The target is a DUF5642 domain-containing protein from Mycobacterium.

Target sequence: MNTWDRAAVTLLLGATVASGLAGCGSGGKSATQSSSSTSTSELPGGFDISRIDQVGLKLPPENEATPIPHTTVNQDEADHLAGMRKEFVYDPPQCGALLSKSTHLVAGSQVQGVAVRKPQEIVIMAVEAPAPVTDPPEVAGCDRVTFTVPDKLKGTADRIPGPPIAGVKTTGTKTHINLTTPQGPKVEDETTFRAELSDRVEIAVGGKADPARLEDLLNQAVVAVRGH

Starting binder sequence: RRSLEEAFREAERRLAESFLGDPESAEEVIEEILDELIEEGFITSPEELRRAEARIQRFLALPFFAGLPRFGRLLRILHRPVERRVRR

The two are predicted to dock like this:
């Protein structure tokens, strides 16, 4: 009935074979089922990013929440992200790595999430890295950072406290974005909260919505993924 | 004539190239992509359209998670009335 579902999944998997990851890169071990190599034997806590769907299922229908499908980040996608990062100019320049974190989001990472359309657009997303990651070191002077994509956008990012969640490191960022449009300048404000559940699992919730709602959704996502 | 796989790879390439530009242009690129997929017969039902939109949502969510400043507008395009788009 819905051949498109199968085709969409095939398209993503085809892309992962490209870019020097010959047969998932582990040609020496022809049994390269990433699921078996990433088996949760190293993660006995039972973190499961697929449970993030529970957050969307509890939302009222008028929110028009839709799943962001579970998938694996391929090398093409990782390379595109690296390219997009290079378009941003940060001031202070040393703050770019802290603002545009990618420690959990690398080729081989598993991702899943929920997109909320109404009343304000929100993204809720969980990522599990294929190996433990280390946050970049803190650098002085990065509580407020200016960013620019030349001739397209500019703005500021301010670090804010994340909501307290037991056993979980949280952070927040509030961005003020000035856009150049044919109708003249426009301003957008966004808030993002992040929760680091482990050195492999991270959740982010962000959008234009009231910070209190974003904090609540982050807490719900942590409860879902962690199981408690 | 191209395969569905080639169509999505081209679409994703176009979208990645436009993502950091004018956010209005990125919305137009998304609309053009979906319209092209419908016109070429890759999307023939509301359900297939929703699945295409879900893939695009995933592709757009990666820069958000990476901490790149992103535009809430990009997500709004993905919930357009489906019947109007697939009738053609």
């Amino acid at each position: 009935m819905n051949t498109w579902d199968r085709a969409a999944v095939t398209l993503l998997l085809g892309a992962t074979v490209a870019s020097g990851l010959a047969g998932c890169g582990s040609g020496g071990k022809s049994a390269t089922q990433s699921s078996s190599s990433t088996s949760t034997s190293e993660l006995p806590g039972g973190f499961d990013i697929s449970r993030i769907d529970q957050v969307g299922l509890k939302l009222p229908p008028e929110n028009e929440a839709t799943p962001i499908p579970h998938t694996t980040v391929n090398q093409d996608e990782a390379d595109h992200l690296a390219g997009m990062r290079k378009e941003f100019v940060y001031d202070p320049p040393q703050c770019g790595a802290l603002l545009s974190k990618s420690t959990h989001l690398v080729a081989g990472s598993q991702v899943q999430g929920v997109a909320v359309r109404k009343p304000q657009e929100i993204v809720i997303m969980a990522v599990e890295a294929p190996a433990p990651v280390t946050d970049p070191p803190e650098v002085a002077g990065c509580d407020r950072v200016t960013f620019t994509v030349p001739d397209k956008l500019k703005g500021t990012a301010d670090r804010i406290p994340g909501p307290p969640i037991a056993g979980v490191k949280t952070t927040g960022t509030k961005t003020h974005i000035n856009l150049t449009t044919p109708q003249g300048p426009k301003v957008e404000d966004e808030t993002t909260f992040r929760a680091e559940l482990s050195d492999r699992v991270e959740i982010a919730v962000g959008g234009k919505a009231d910070p209190a709602r974003l904090e609540d959704l982050l807490n719900q996502a942590v409860v879902a993924v962690r199981g408690h | 004539r191209r395969s569905l796989e080639e169509a999505f790879r081209e679409a994703e390439r176009r979208l990645a190239e436009s993502f950091l530009g004018d956010p209005e242009s990125a919305e137009e690129v998304i609309e053009e992509i979906l319209d092209e997929l419908i016109e070429e017969g890759f999307i023939t039902s509301p359900e297939e359209l929703r699945r295409a939109e879900a893939r695009i949502q995933r592709f757009l969510a990666l820069p958000f998670f990476a901490g790149l400043p992103r535009f809430g507008r990009l997500l709004r395009i993905l919930h357009r009335p489906v019947e109007r788009r697939v009738r053609r």

All structures and binding outcomes here are computational predictions, and none comes from an assay.

## Design 1

Replacing binder Gln57 with Leu in helix 3 and Gly72 with Ala in helix 4 gives a predicted gain. Gln57 only grazes the target, whereas Leu packs against target Thr66, Ile68 and Ala115, a mostly nonpolar strand surface that suits a hydrocarbon side chain. Ala72, like Gly, makes only glancing contact, though it may steady its helix. Either could be responsible, and both carry forward.

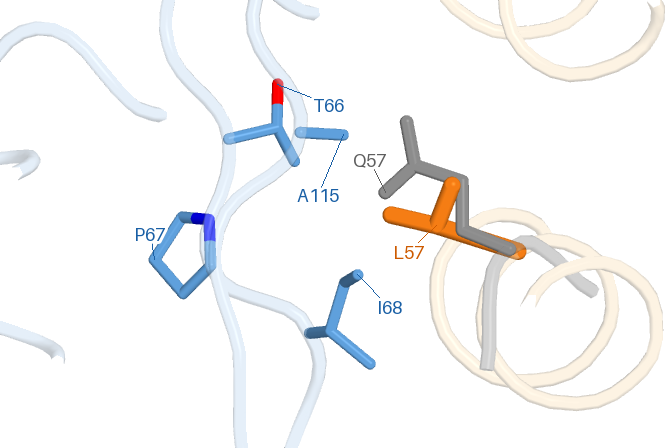
Binder Gln57 to Leu near target Thr66, Ile68 and Ala115, with the old side chain gray, the new one orange and target residues blue. Dashes in these pictures mark polar contacts in a single prediction; the text follows the consensus of the predictions, so the two can differ.

## Design 2

With Phe65 to Tyr in helix 3 and Leu75 to Tyr in helix 4, computed binding goes down relative to the best design so far. Tyr65 keeps most of the Phe contacts, including target Leu105, Met125 and Val127, and adds a hydrogen bond to target Glu202. Tyr75 loses the packing Leu has on target Val123, and the binder shifts. Position 75 looks the likelier cause, but this pair cannot settle it.

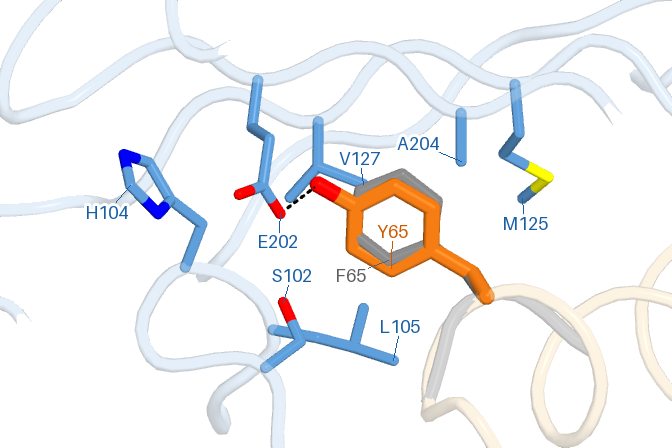
Binder Phe65 to Tyr among target Leu105, Met125, Val127 and Glu202.

## Design 3

Leu57 to Ala and Phe64 to Leu, both in helix 3, make the binder less likely to bind, by the model. Ala57 no longer reaches target Thr66, Ile68 or Ala115. Leu64 keeps target Val123 and Thr192 but gives up Ala204, Val205 and Gly206, whose strand the flat Phe ring covers. The binder repositions and finds other contacts, which apparently do not make up for the lost packing.

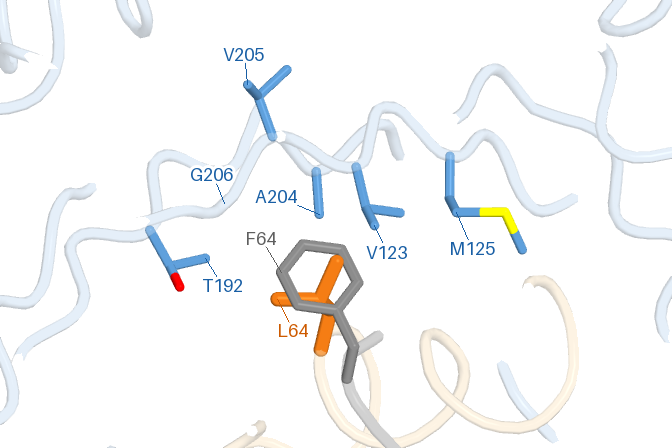
Binder Phe64 to Leu near target Val123, Thr192, Ala204 and Gly206.

## Design 4

Arg58 to Tyr, in helix 3, is computed to be favorable. Arg packs on target Ile68 and Thr71 and forms a salt bridge with Glu77. Tyr lies against target Pro69, Thr71, Val111 and Glu77, hydrogen bonding to the last, while binder Arg55 takes over the salt bridge. Binder Glu12 and Arg13 also gain contacts with the target helix bearing Glu77 and His80. The benefit may come from the ring or from the rearrangement once Arg58 is gone. Tyr58 is kept.

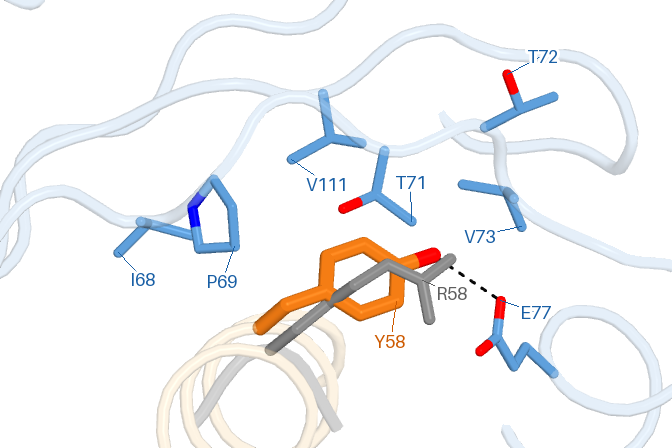
Binder Arg58 to Tyr near target Pro69, Thr71, Glu77 and Val111.

## Design 5

Arg55 to Tyr in helix 3, together with Ala72 to Val in helix 4, brings a large predicted loss. The model finds no reliable placement for the binder, so the new contacts are unknown. Tyr cannot form the salt bridge Arg55 makes with target Glu77, and branched Val may crowd the spot where Ala72 meets target Glu190. Either explanation is plausible.

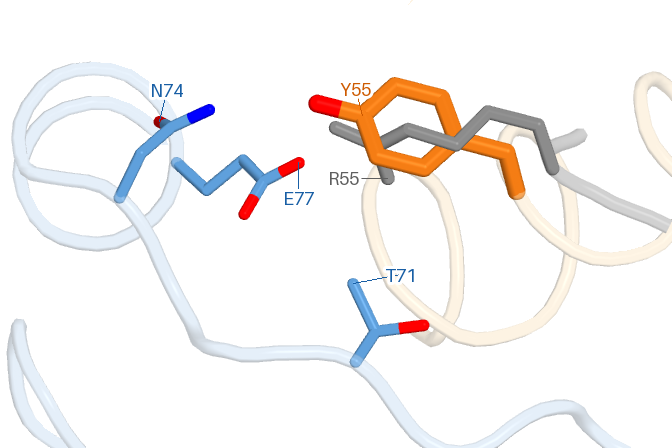
Binder Arg55 to Tyr, laid onto the earlier pose, near target Thr71, Asn74 and Glu77.

## Design 6

Phe65 to Tyr, alone this time, leaves computed binding about the same. The ring still sits on target Leu105, Met125, Val127 and Ala204, and the backbone still hydrogen bonds to target Arg194. Contact with target Ile203 goes and a hydrogen bond to Glu202 appears, perhaps just repaying the cost of burying a hydroxyl. This points to Tyr75 as the trouble in design 2. Phe65 stays.

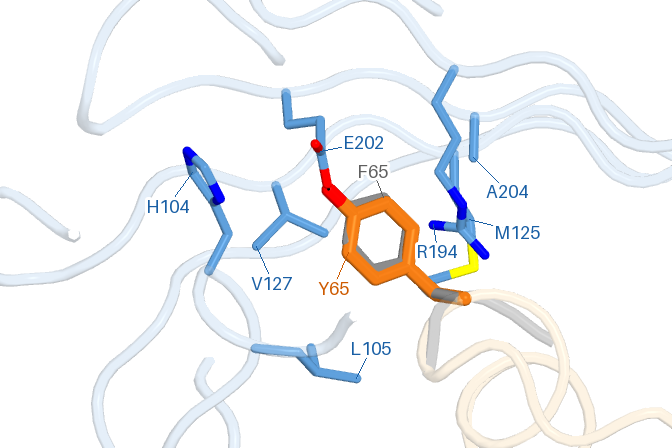
Binder Phe65 to Tyr near target Leu105, Met125, Arg194 and Glu202.

## Design 7

Computed binding falls with Glu24 to Lys in helix 2 and Ala61 to Ile in helix 3. Position 24 only brushes target Gln183 with either charge. Ile61 extends the Ala contact on target Met125 to Ile68 and Val123, but binder Arg13 loses target His80 and binder Tyr58 loses target Pro69. The bulkier residue may prop the helix away, although the charge reversal could also contribute.

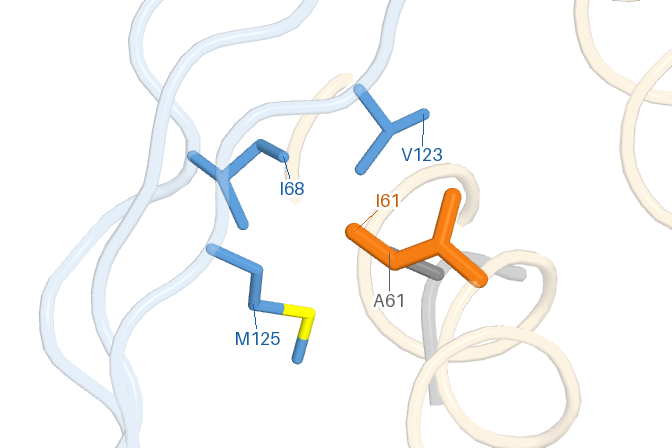
Binder Ala61 to Ile near target Ile68, Val123 and Met125.

## Design 8

Pro69 to His, in the loop after helix 3, and Arg85 to Tyr, in helix 5, make little predicted difference. Binder Pro69 packs on target Phe88, Phe147 and Ile177, while His leaves this hydrophobic patch and just grazes target Glu190 as the pose moves. Binder position 85 has no lasting contact either way. The contacts do not explain why the lost packing costs so little, and neither replacement is kept.

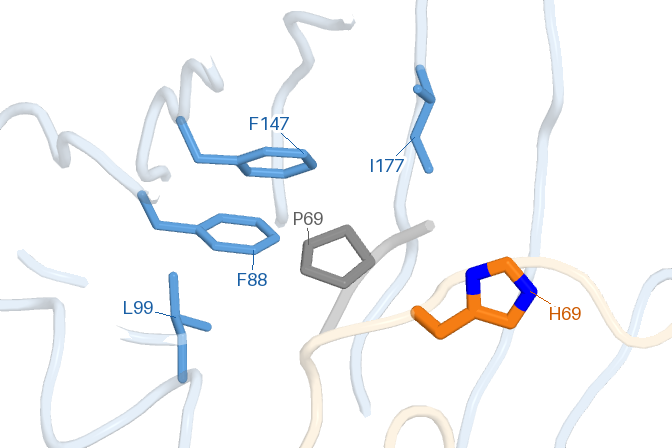
Binder Pro69 to His near target Phe88, Phe147 and Ile177.

## Design 9

Arg50 to Met and Phe59 to Ala, both in helix 3, are computed to be unfavorable. Position 50 merely skims the target's N-terminal segment before and after. Phe59 rests on target Glu77 and His80, which Ala cannot reach, and binder Arg13 and Tyr58 each lose packing too. Removing the ring is the more likely cause.

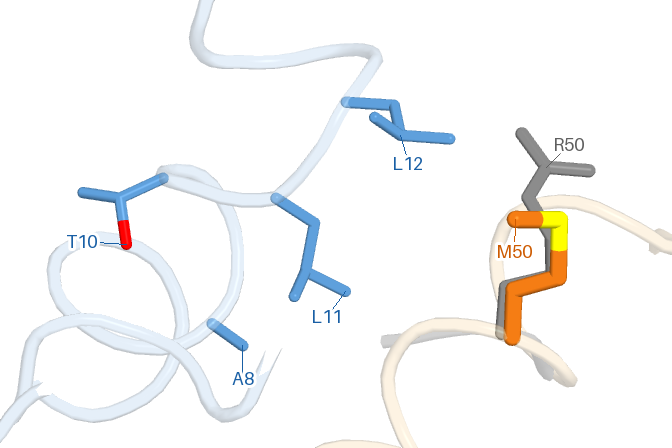
Binder Arg50 to Met near target Ala8, Thr10, Leu11 and Leu12.

## Design 10

Leu57 to Glu, in helix 3, is a predicted loss. Glu forms a salt bridge with target Arg117 but abandons Thr66, Ile68 and Ala115, and binder Tyr58 comes off target Pro69. An exposed ion pair competes with water, so it is probably a poor trade for covering this nonpolar surface.

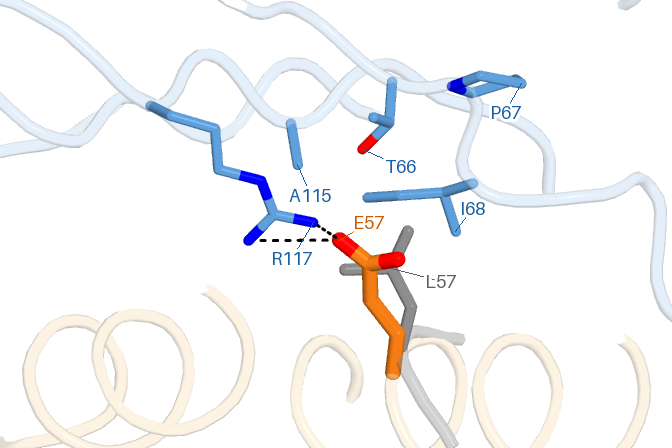
Binder Leu57 to Glu near target Thr66, Ile68, Ala115 and Arg117.

## Design 11

With Tyr58 to Ala in helix 3 and Val86 to Leu in helix 5, computed binding holds about level. Ala58 retains only target Pro69, and the salt bridge from binder Arg55 to target Glu77 disappears, while binder Leu62 picks up target Val111. Position 86 loses a faint contact with the target's N-terminus. The ring thus looks dispensable, so design 4 may owe more to removing Arg than to adding Tyr. The best design so far is unchanged.

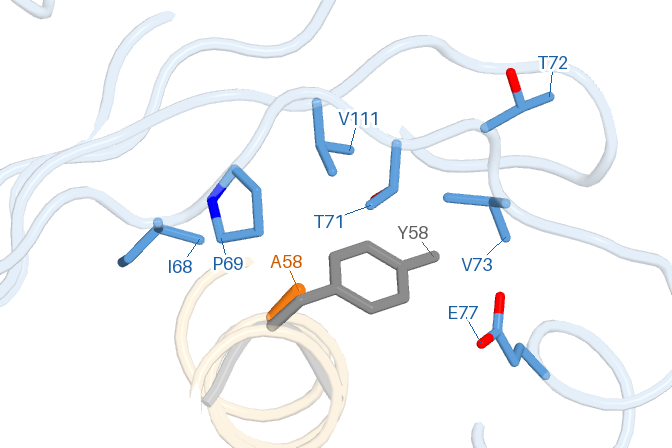
Binder Tyr58 to Ala near target Pro69, Thr71, Glu77 and Val111.

## Design 12

Leu34 to Asp, in helix 2, makes the binder far less likely to bind, by the model. Neither residue holds a contact with the target, yet the pose changes and binder Arg13, Arg55 and Tyr58 all lose interactions. Leu34 probably supports the binder's own fold, where a short, charged residue with a low helix preference would be disruptive.

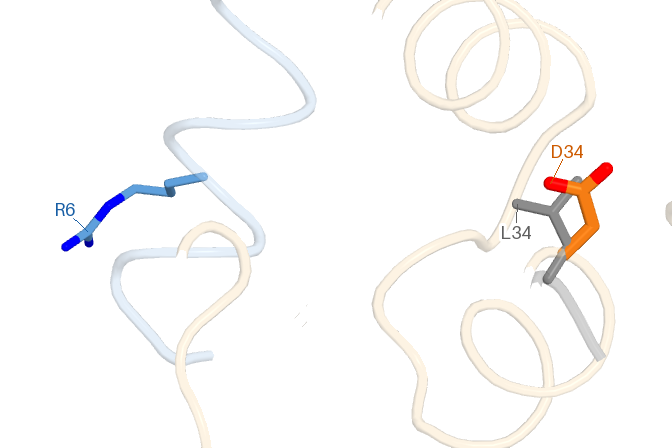
Binder Leu34 to Asp, with target Arg6 drawn.

## Design 13

Arg9 to Phe in helix 1 and Arg70 to His in the loop before helix 4 lower computed binding. Phe9 packs on target Asp76, which Arg9 only skims here, but it cannot complement that charge. Arg70 lies along target Leu153 and Leu179, while the shorter His makes only light contact with Ile177 and Glu190. Binder Arg13 also leaves target His80. The two effects cannot be separated.

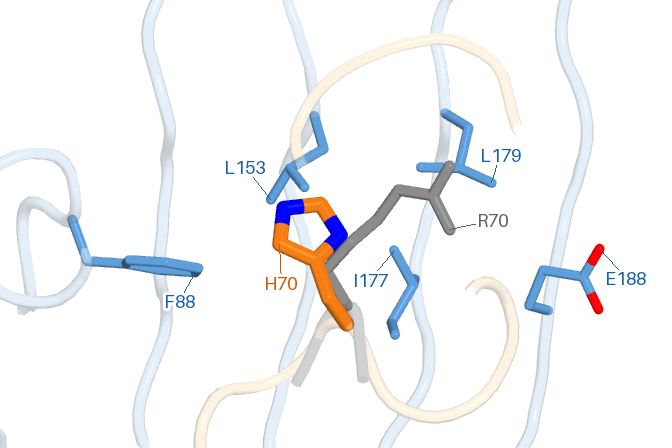
Binder Arg70 to His near target Leu153, Ile177 and Leu179.

## Design 14

Pro69 to Ile in the loop and His79 to Gln in helix 4 give a predicted loss. Ile69 is hydrophobic but fails to take over the Pro contacts with target Phe88, Phe147 and Ile177. Gln79 packs on target Arg117 as His does. Elsewhere, helix 1 loses packing and the backbone hydrogen bond between binder Phe64 and target Arg194 breaks. Since design 8 tolerates leaving the Pro69 patch, these wider changes may matter more.

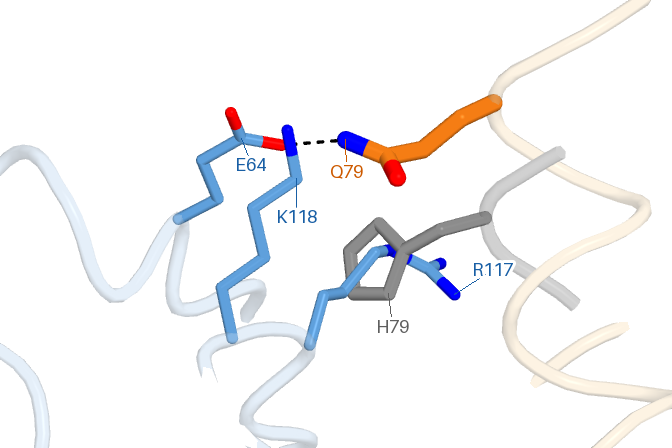
Binder His79 to Gln near target Glu64, Arg117 and Lys118, with the old binder laid onto the new pose.

## Design 15

Computed binding goes up with Arg73 to Leu in helix 4 and Glu83 to Asp in helix 5. Arg73 sits close to the likewise positive target Lys186, whereas Leu73 makes no stable contact, and position 83 makes none with either residue. Binder Leu78 gains a backbone hydrogen bond to target Arg117, while binder Leu20 leaves target Met84. Relief of charge repulsion is a reasonable inference, though it is not isolated. Both replacements join the best design so far.

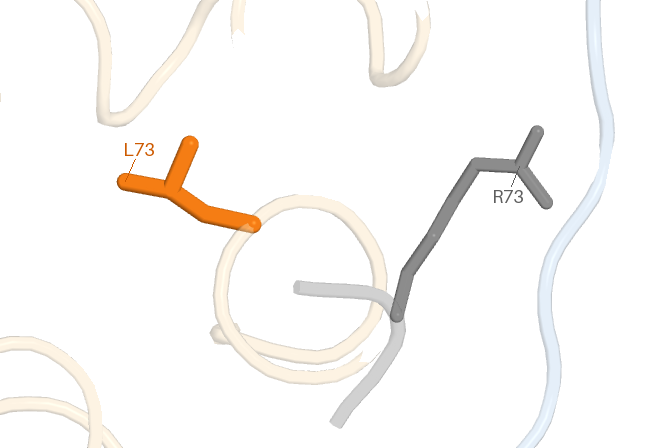
Binder Arg73 to Leu, with the old binder laid onto the new pose and no target residue close enough to draw.

## Design 16

Glu12 to Phe in helix 1 and Ala66 to Leu in helix 3 are computed to be strongly unfavorable. Phe12 removes a like-charge pairing with target Glu77 and packs on Glu77, His80 and Leu81. Leu66 presses on target Leu81, Arg85 and Leu105, in a spot where Ala makes only light contact. But the binder shifts, and its Leu78 and His79 lose interactions with target Arg117 and Glu121. One or both larger side chains probably wedge it out of position.

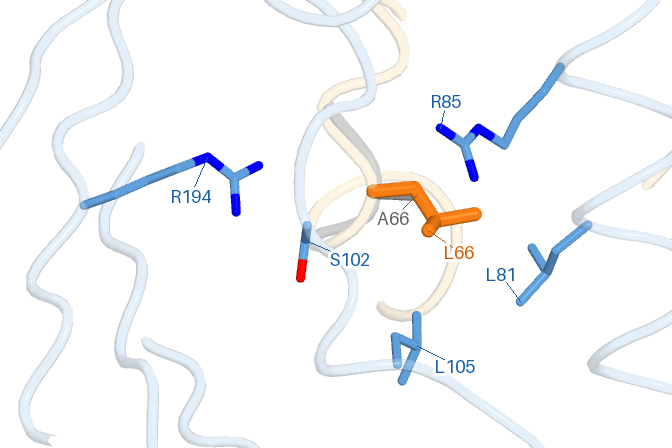
Binder Ala66 to Leu near target Leu81, Arg85, Leu105 and Arg194.

## Design 17

Ala54 to Arg, in helix 3, makes binding less likely, by the model. Arg keeps target Pro69 and adds Pro67, but gains no salt bridge. Binder Phe64 loses target Met125, and the same Leu78 and His79 interactions go. A long, charged side chain seems to disturb the seating of the helices here.

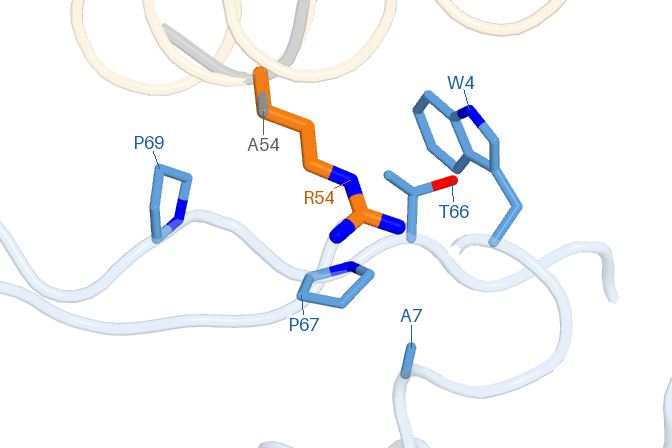
Binder Ala54 to Arg near target Thr66, Pro67 and Pro69.

## Design 18

Leu74 to Ile, in helix 4, is neutral in the prediction. Both isomers only graze target Val123. The backbone hydrogen bond from binder Leu78 to target Arg117 is lost, which suggests it contributes little alone. Leu74 stays.

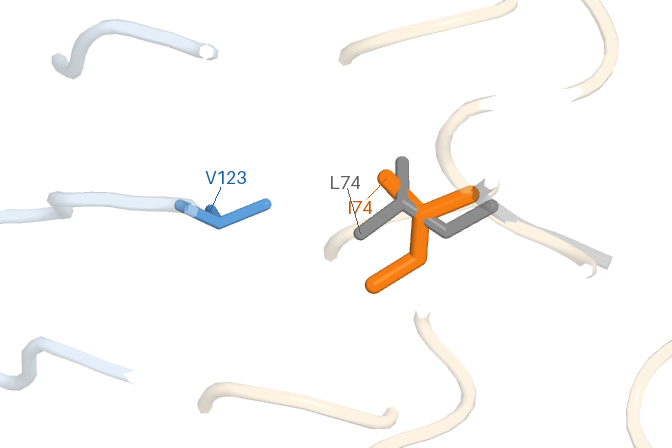
Binder Leu74 to Ile beside target Val123.

## What the predictions favor

The best overall is design 15, which carries Gln57 to Leu, Arg58 to Tyr, Gly72 to Ala, Arg73 to Leu and Glu83 to Asp. The model places it confidently and finds it far more likely to bind than the starting binder.

Final sequence: RRSLEEAFREAERRLAESFLGDPESAEEVIEEILDELIEEGFITSPEELRRAEARILYFLALPFFAGLPRFALLLRILHRPVDRRVRR

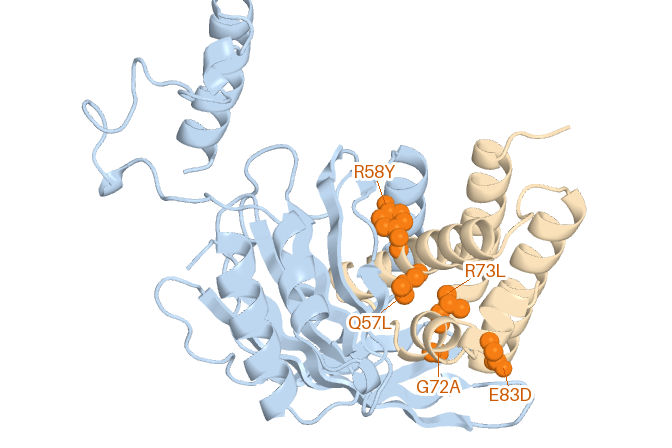
The final complex, with the target pale blue, the binder pale orange and side chains that differ from the start as orange spheres.

The predictions favor a largely hydrophobic helix 3 lying between the target's sheet and the helix bearing Glu77, His80, Leu81 and Met84. Binder positions 64 and 65 appear to want aromatic rings: Phe64 over target Val123 and Ala204 to Gly206, and Phe or Tyr65 over target Leu105, Met125 and Val127. Binder Leu57 suits target Ile68 and Ala115, while binder Phe59, Leu62 and Pro63 cover the target helix. Position 58 does better with Tyr than with Arg, and seems to accept Ala.

Around this core, the favored design has binder Arg9 and Arg55 paired with target Asp76 and Glu77. Binder Asp22 and Glu24 pair with target Lys186, near which a positive charge is probably best avoided.

The model favors keeping Ala at binder position 54 and, less certainly because those replacements come in pairs, at 61, 66 and 72. It disfavors Glu at 57, Asp in place of Leu34, and probably Tyr at 75. Above all, it tends to disfavor extra bulk that adds local contacts while unseating the rest of the binder.